The target was a DUF192 domain-containing protein from Moorellaceae, possibly a single domain of it: MVLWNLTKQVVLAHQVRLACTFKERFKGWMGKQKLEDGEALLLYPCKGIHTWFLRFPLDILFLSKEGKVLLALKNFPPFRFSPWVLSSQAVVELPAGRILATNTSVGDKLVLYGREKSHDL

The starting design was an 81-residue minibinder: QEYTLETLKEFMFFLIDKAEKNELTVDDLKELFDFMKKVLKARGVKEENVVFTEATMKSMVNDIKNGDVDSFFNMLFSGFQ

Modelled complex:
């Protein structure tokens, strides 16, 4: 799946991983992998994240149900909590620098595209 | 009580179980965030004072009681490698 910023007419990530079954990942004991260039992790539903066990910063986007960017955190450092964004329905984690490189801003509209169909977030 | 990443992960497993049983409380969240702060302090990290307000913690517990336990899980698991 591909994550698009429709407002800026740019690809944010060409390989999006969904994280909607974290209980199975937790049974595997720390299955979270480092994001490579062009990857994104989509957490749904999600209103906040932490970086306490990370060794590298991330770019983080908080999205409404409609895929509107509510909050954009650039180069979010390890060993932190994010805000708890009450209206957020999804959080996207990206490699640091991706938000700047795409000029992604609060209010931008994002969409997910699969091979078969596109989806609102 | 040791304040390590391993003991924090064990406590998170315990809280996940409580949340699934609809037994998670605001006091449990206060204890979790206090535990996380102590782990950071033991690691020598100068933490910005990220403390969820009591209103935010009540909102988290209310979301879990209304069946949105997955936002809580996704928050807890978001920081693991």
């Amino acid at each position: 799946m591909v994550l698009w910023n429709l407002t800026k007419q740019v690809v944010l990530a060409h390989q999006v991983r969904l994280a909607c079954t974290f209980k199975e990942r937790f049974k595997g004991w720390m299955g979270k992998q480092k994001l490579e260039d062009g990857e994104a992790l989509l957490l749904y539903p999600c209103k906040g994240i932490h970086t306490w066990f990370l060794r590298f910063p991330l770019d983080i986007l908080f999205l409404s149900k409609e895929g509107k960017v509510l909050l954009a955190l650039k180069n979010f450092p390890p060993f932190r909590f994010s805000p708890w964004v009450l209206s957020s329905q999804a959080v996207v984690e990206l490699p640091a620098g991706r938000i700047l490189a795409t000029n992604t801003s609060v209010g931008d509209k994002l969409v997910l595209y699969g091979r078969e169909k596109s989806h609102d977030l | 009580q040791e304040y390590t990443l391993e003991t924090l992960k064990e406590f998170m497993f315990f809280l996940i179980d409580k949340a699934e049983k609809n037994e998670l409380t605001v006091d449990d969240l206060k204890e979790l965030f206090d535990f996380m702060k102590k782990v950071l302090k033991a690691r020598g990290v100068k933490e910005e004072n990220v403390v969820f307000t009591e209103a935010t913690m009540k909102s988290m517990v209310n979301d879990i009681k209304n069946g949105d336990v997955d936002s809580f899980f996704n928050m807890l698991f978001s920081g693991f490698q």

The site was rich in aromatic side chains. The binder's first helix lay against target F26, W29 and F53, its second against W52, F79 and F81, and its third against W84 and K47. Its fourth helix and tail followed the target segment from P45 to L54, making hydrogen bonds to the backbone. Nothing was measured in a lab: the structures and the effect of each mutation were all computed.

F52P appeared beneficial to predicted binding. In the loop between the binder's second and third helices, phenylalanine had touched target F81 and W84, whereas proline kept only F81. The second helix traded some contacts, bringing binder K37 onto target W52, and binder V39 and L40 onto target F53. Proline restricts the backbone, so loop shape may have mattered more than side-chain area. The mutation was carried forward.

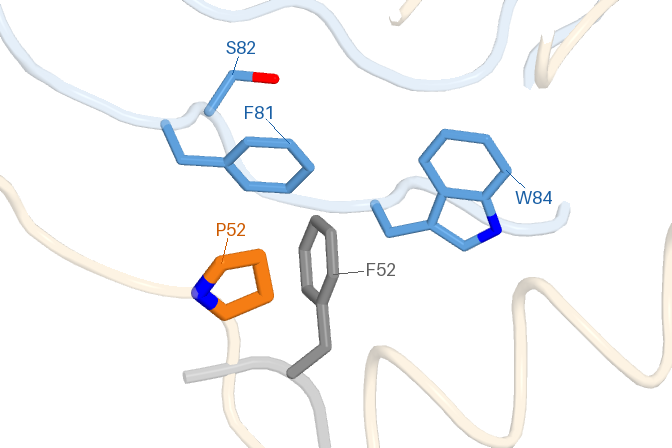
F52P beside target F81, S82 and W84, with the old side chain in gray, the new one in orange and target residues in blue. Here and below, any dashes link polar atoms that lie close in one sampled model; some don't hold up in repeat predictions, and the text doesn't count them.

Incorporating N49P was predicted to boost affinity greatly. Both asparagine and proline rested against target W52, but the neighboring binder V50 now made backbone hydrogen bonds with target W52 and F79, and binder F33 also reached W52. Another proline plausibly held this loop in a shape suited to pairing with the target. It joined F52P in the running best.

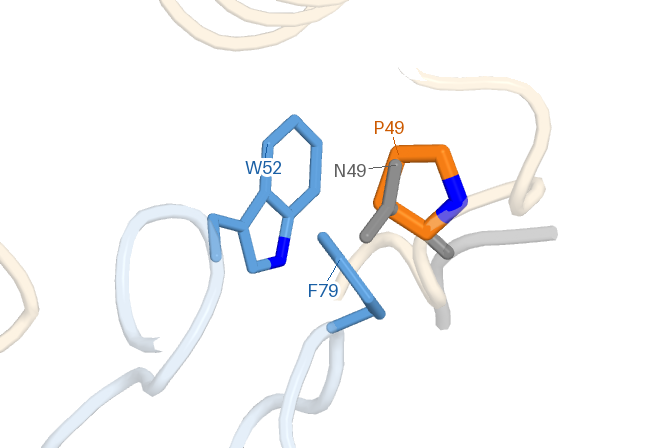
N49P with target W52 and F79.

My read on F80Q from the prediction was a probable large loss in affinity. This phenylalanine in the binder's tail had contacted target W29, H50 and F53, with a backbone hydrogen bond to K32. Glutamine only grazed F53, suggesting that a polar amide was a poor substitute for a ring among aromatic neighbors. F80 stayed.

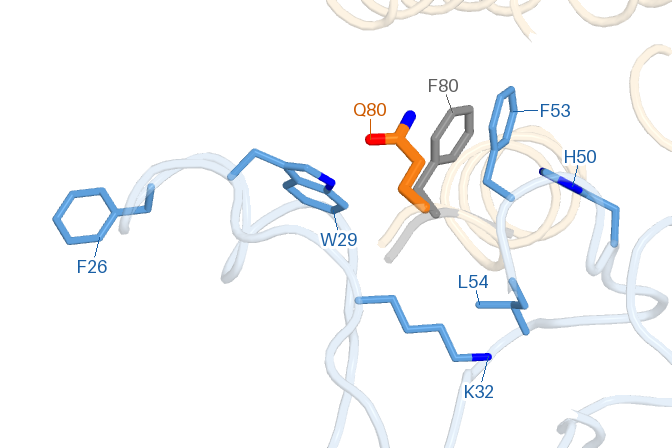
F80Q among target W29, K32, H50 and F53.

Checked in silico, L40Y looked like a major downgrade. Leucine in the second helix had nestled against target W52 and F53. Tyrosine kept both, reached F79 and hydrogen-bonded to the W52 backbone, but binder M36 lost target F53 and binder V45 lost target F79. The larger ring may have made its contacts at its neighbors' expense, and it was dropped.

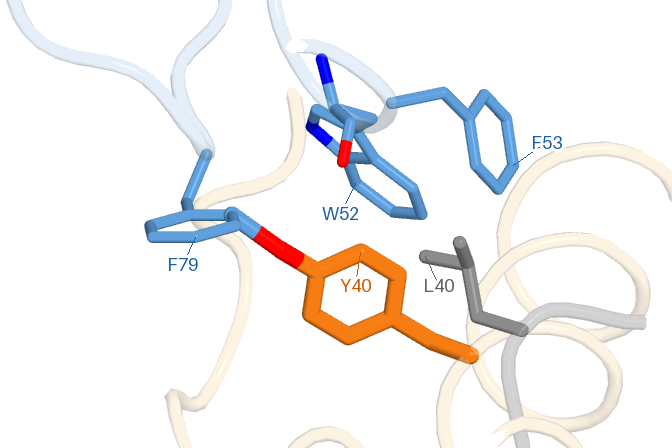
L40Y with target W52, F53 and F79.

Taken alone, the K37R variant was expected to bind about as tightly as the running best. Lysine in the second helix had lain against target W52, while arginine hardly reached it, and binder F80 slipped off target H50. The positive charge was conserved, and these packing changes apparently mattered little. Lysine was retained.

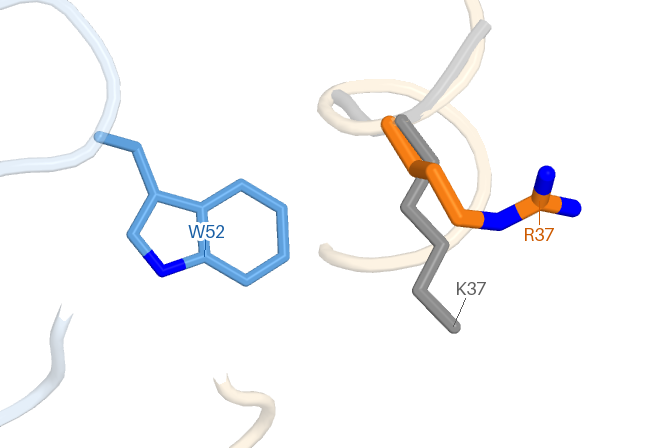
K37R next to target W52.

F73K appeared to help binding in the model. Phenylalanine in the fourth helix had leaned on target K23, whereas lysine lay against target F22. Binder E20 lost its salt bridge to K23 and binder F80 its backbone bond to target K32, but a close approach of like charges, binder R43 and target R55, also disappeared. Lysine's long chain can sit well on an aromatic ring, though these mixed changes left the cause uncertain. F73K entered the running best.

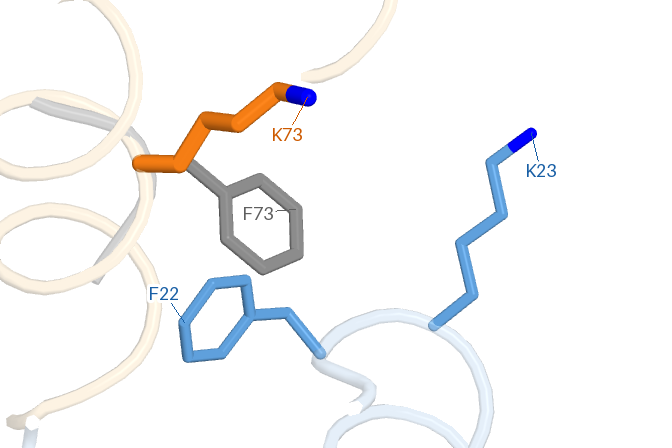
F73K with target F22 and K23.

Incorporating S78M was predicted to reduce affinity. At the end of the fourth helix, serine had touched target I49 and hydrogen-bonded to the H50 backbone. Methionine extended to target L43 and E93 but gave up that bond, and binder L76 and G79 lost backbone bonds too. Its bulk probably pried the two backbones apart, and it was not kept.

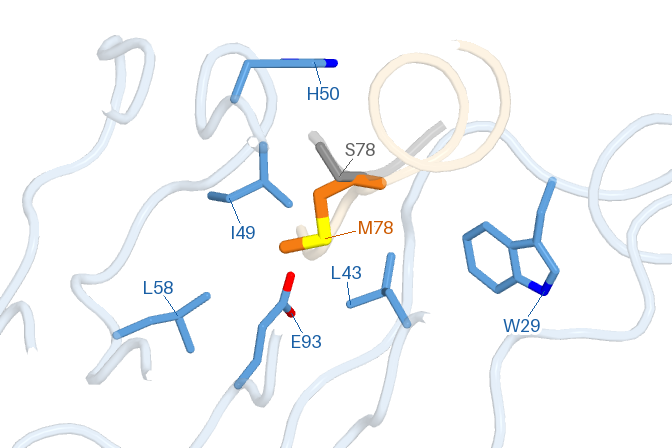
S78M among target L43, I49, H50 and E93.

For T56R, my read of the model was a likely steep drop in affinity. Threonine in the third helix had only brushed target F81 and W84. Arginine packed against W84 and hydrogen-bonded to the backbone of target S82, with nothing lost elsewhere, so the contacts did not explain the result. Threonine remained.

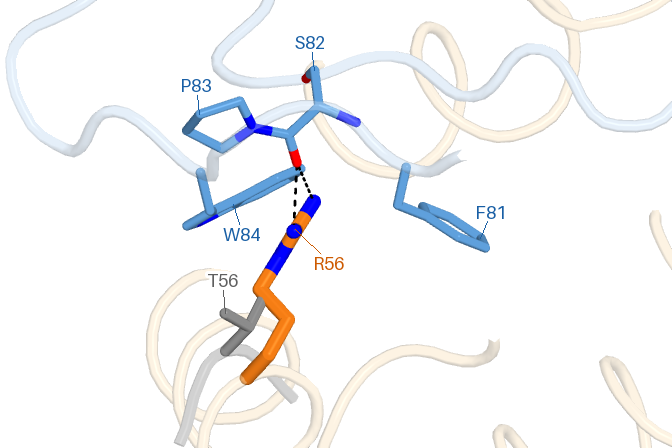
T56R beside target F81, S82, P83 and W84.

In silico, P49D looked like a severe downgrade. Proline had rested on target W52, but aspartate merely skimmed target R80 and F81. Binder K37 and V51 also left W52, and binder V50 lost its backbone bond to target F79. Together with the earlier asparagine, this suggested that proline supported the arrangement of the whole loop. P49 was kept.

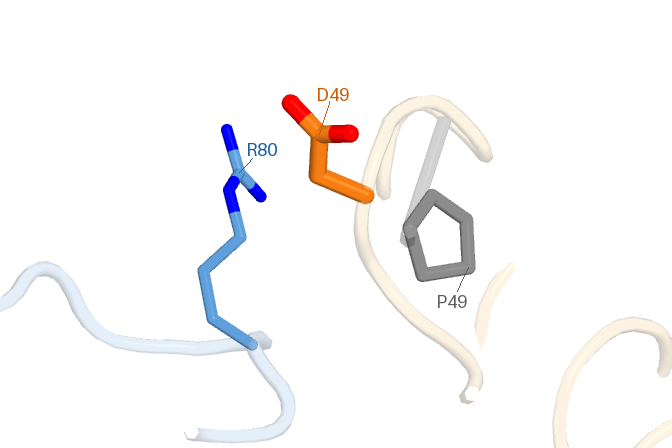
P49D near target R80, with the old binder laid onto the new pose.

On its own, the S78H variant was expected to bind less tightly than the running best. Histidine preserved serine's contact with target I49 and its bond to the H50 backbone, while adding contact with L43 and a hydrogen bond to E93. However, binder L76 lost its backbone bond to H50, and binder M36 and F77 came away from target F53 and F26, respectively. As with methionine, size seemed the likely problem, and serine stayed.

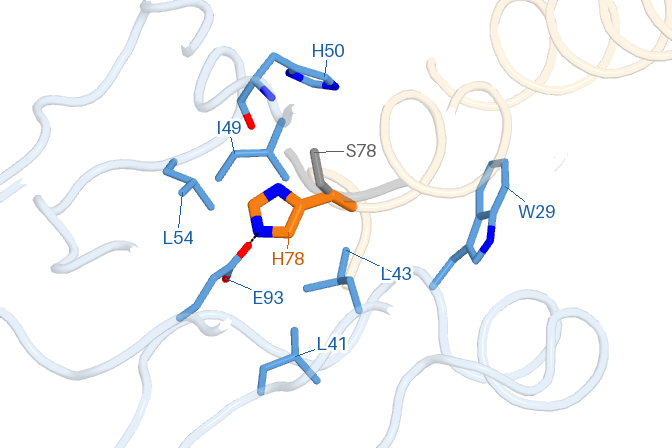
S78H with target L43, I49, H50 and E93.

S78E appeared strongly detrimental to predicted binding. Glutamate formed a salt bridge with target K32 but also sat close to the negatively charged target E93. Serine's bond to the target H50 backbone vanished, as did that of binder G79. Charge repulsion on top of extra bulk could explain why this variant fared worse than methionine or histidine. It was set aside.

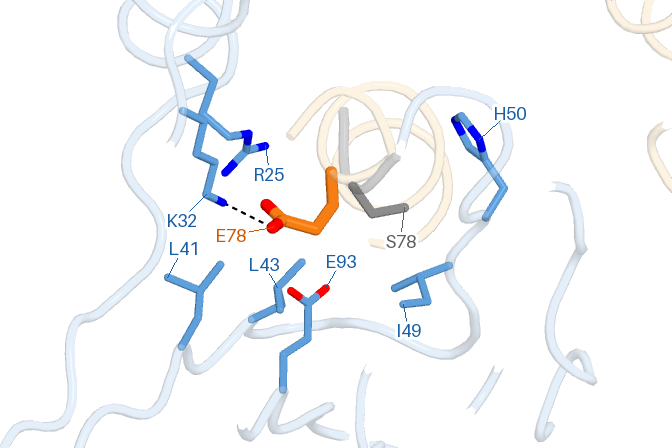
S78E among target K32, L43, H50 and E93.

Incorporating F80L was expected to lower affinity. In the running best, phenylalanine lay against target H50 and F53, whereas leucine made only glancing contact with target R25, W29, M30 and G31. The adjacent binder G79 lost its backbone bonds to H50 and F53. Hydrophobic character alone seemed insufficient to seat the tail, and leucine was not adopted.

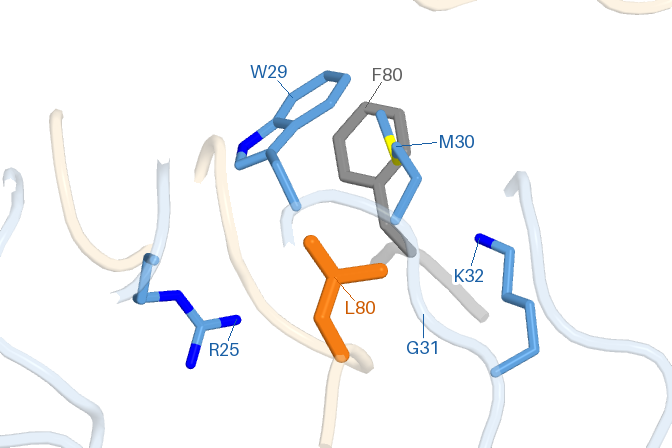
F80L near target R25, W29, M30 and G31, with the old binder laid onto the new pose.

I read the prediction for F80A as a probable loss in affinity. Alanine gave up the ring's contacts with target H50 and F53 for faint ones with G28, L41 and L54, and binder G79 again lost the same backbone bonds. New hydrogen bonding from binder N74 to target R25 evidently did not compensate. Like glutamine and leucine, alanine pointed to the ring as an anchor, and F80 remained.

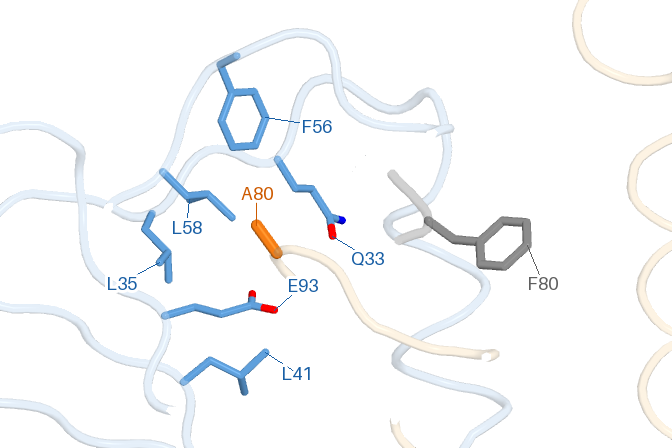
F80A near target L35, L41 and F56, with the old binder laid onto the new pose.

Checked in silico, Q81G looked like a wash. The binder's terminal glutamine had only flanked the target around M30 to K32 and F53 to F56, and glycine stayed loosely near K32, F53 and L54. A side chain so lightly engaged presumably had little to lose. The running best was unchanged.

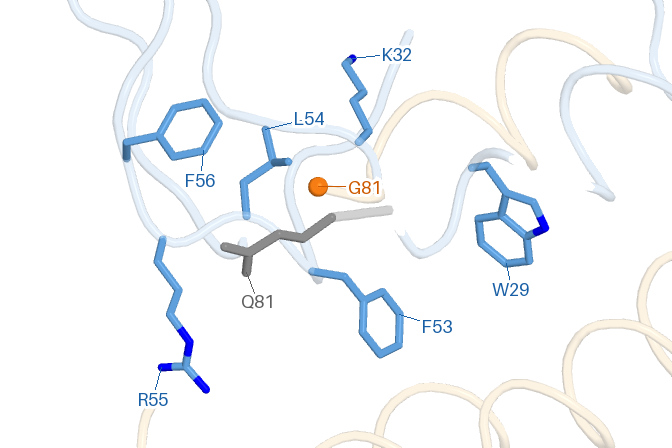
Q81G beside target K32, F53, L54 and R55.

Taken alone, the F72Y variant was modelled as binding about as tightly as the running best. At this fourth-helix position, either ring made only marginal contact with target W84. The added hydroxyl found no hydrogen-bonding partner on the target, which fit the neutral outcome. Phenylalanine was retained.

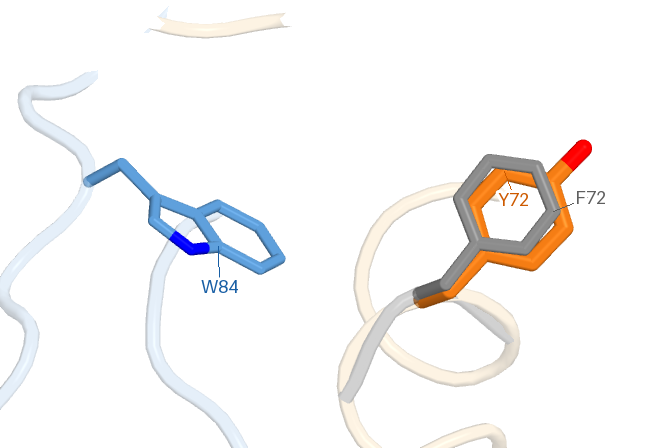
F72Y next to target W84.

G79S appeared detrimental to computed binding. Glycine in the binder's tail had paired its backbone with those of target H50, F53 and L54. Serine hydrogen-bonded to H50 and touched F53 and L54, but the backbone pairing was gone. Glycine fits tight spaces and adopts angles that other residues resist, and either property could have mattered here. G79 was kept.

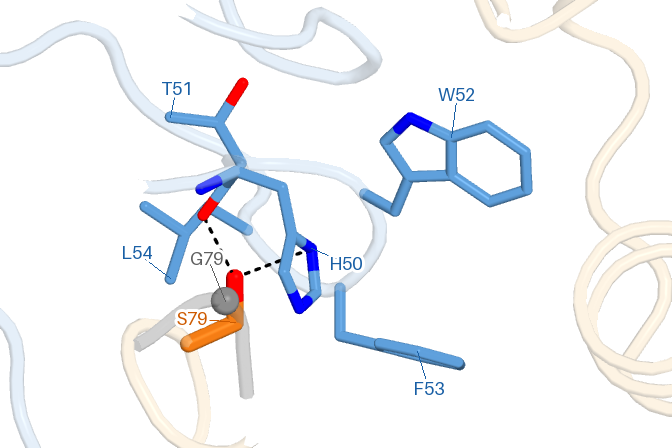
G79S along the target segment from H50 to L54.

Incorporating D68V was predicted to weaken affinity. Aspartate in the loop before the fourth helix had formed a salt bridge with target K47, which valine could only rest against. Binder D63 lost its own bridge to K47, and binder S71 and F13 lost contact with target W84 and F26, respectively. The lysine seemed better served by acidic partners, and aspartate stayed.

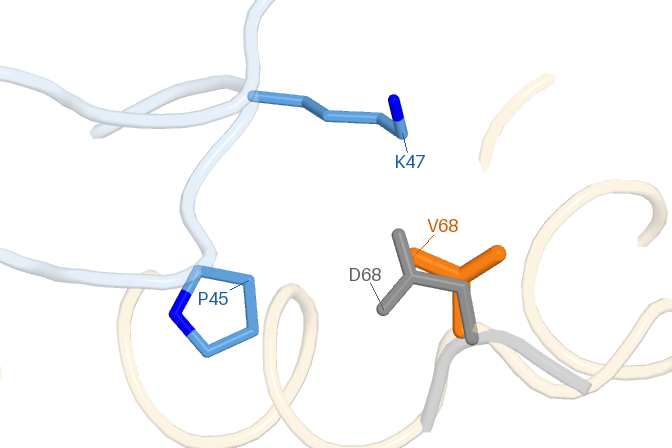
D68V with target P45 and K47.

The best design overall combined N49P, F52P and F73K. Its interface was modelled with confidence, and its predicted binding was far better than that of the start.

Its sequence was: QEYTLETLKEFMFFLIDKAEKNELTVDDLKELFDFMKKVLKARGVKEEPVVPTEATMKSMVNDIKNGDVDSFKNMLFSGFQ

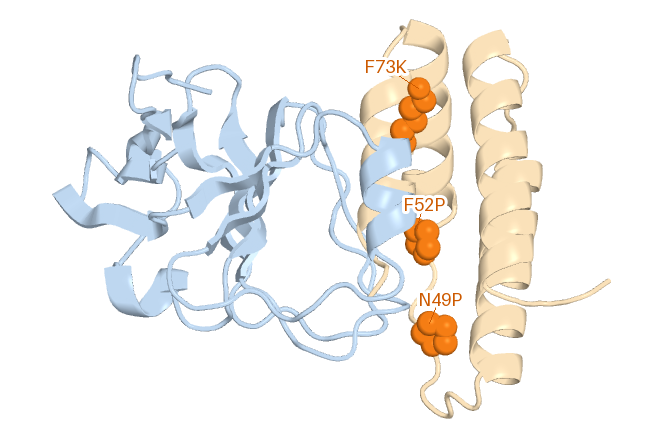
The whole final complex, with the target in pale blue, the binder in pale orange and side chains that differ from the start as orange spheres.

Against this target, the predictions favored close backbone pairing surrounded by hydrophobic packing. Along target H50 to L54, that meant a small serine at binder position 78, glycine at 79 and an aromatic phenylalanine at 80. Beside target W52, F79 and F81, it meant prolines at binder positions 49 and 52, with leucine preferred to tyrosine at 40. Lysine was favored over phenylalanine at binder position 73, next to target F22, and aspartate over valine at 68, where it shared target K47 with binder D63. Binder F13, M36, M75 and F77 also covered target aromatics, although they were never varied.

The substitutions tried at binder positions 37, 72 and 81 made little computed difference. The predictions argued against enlarging positions 78 or 79, placing an acid near target E93, removing the ring at 80, or introducing aspartate at 49 or arginine at 56. Above all, they disfavored side chains that gained contacts of their own while their neighbors lost packing or backbone hydrogen bonds.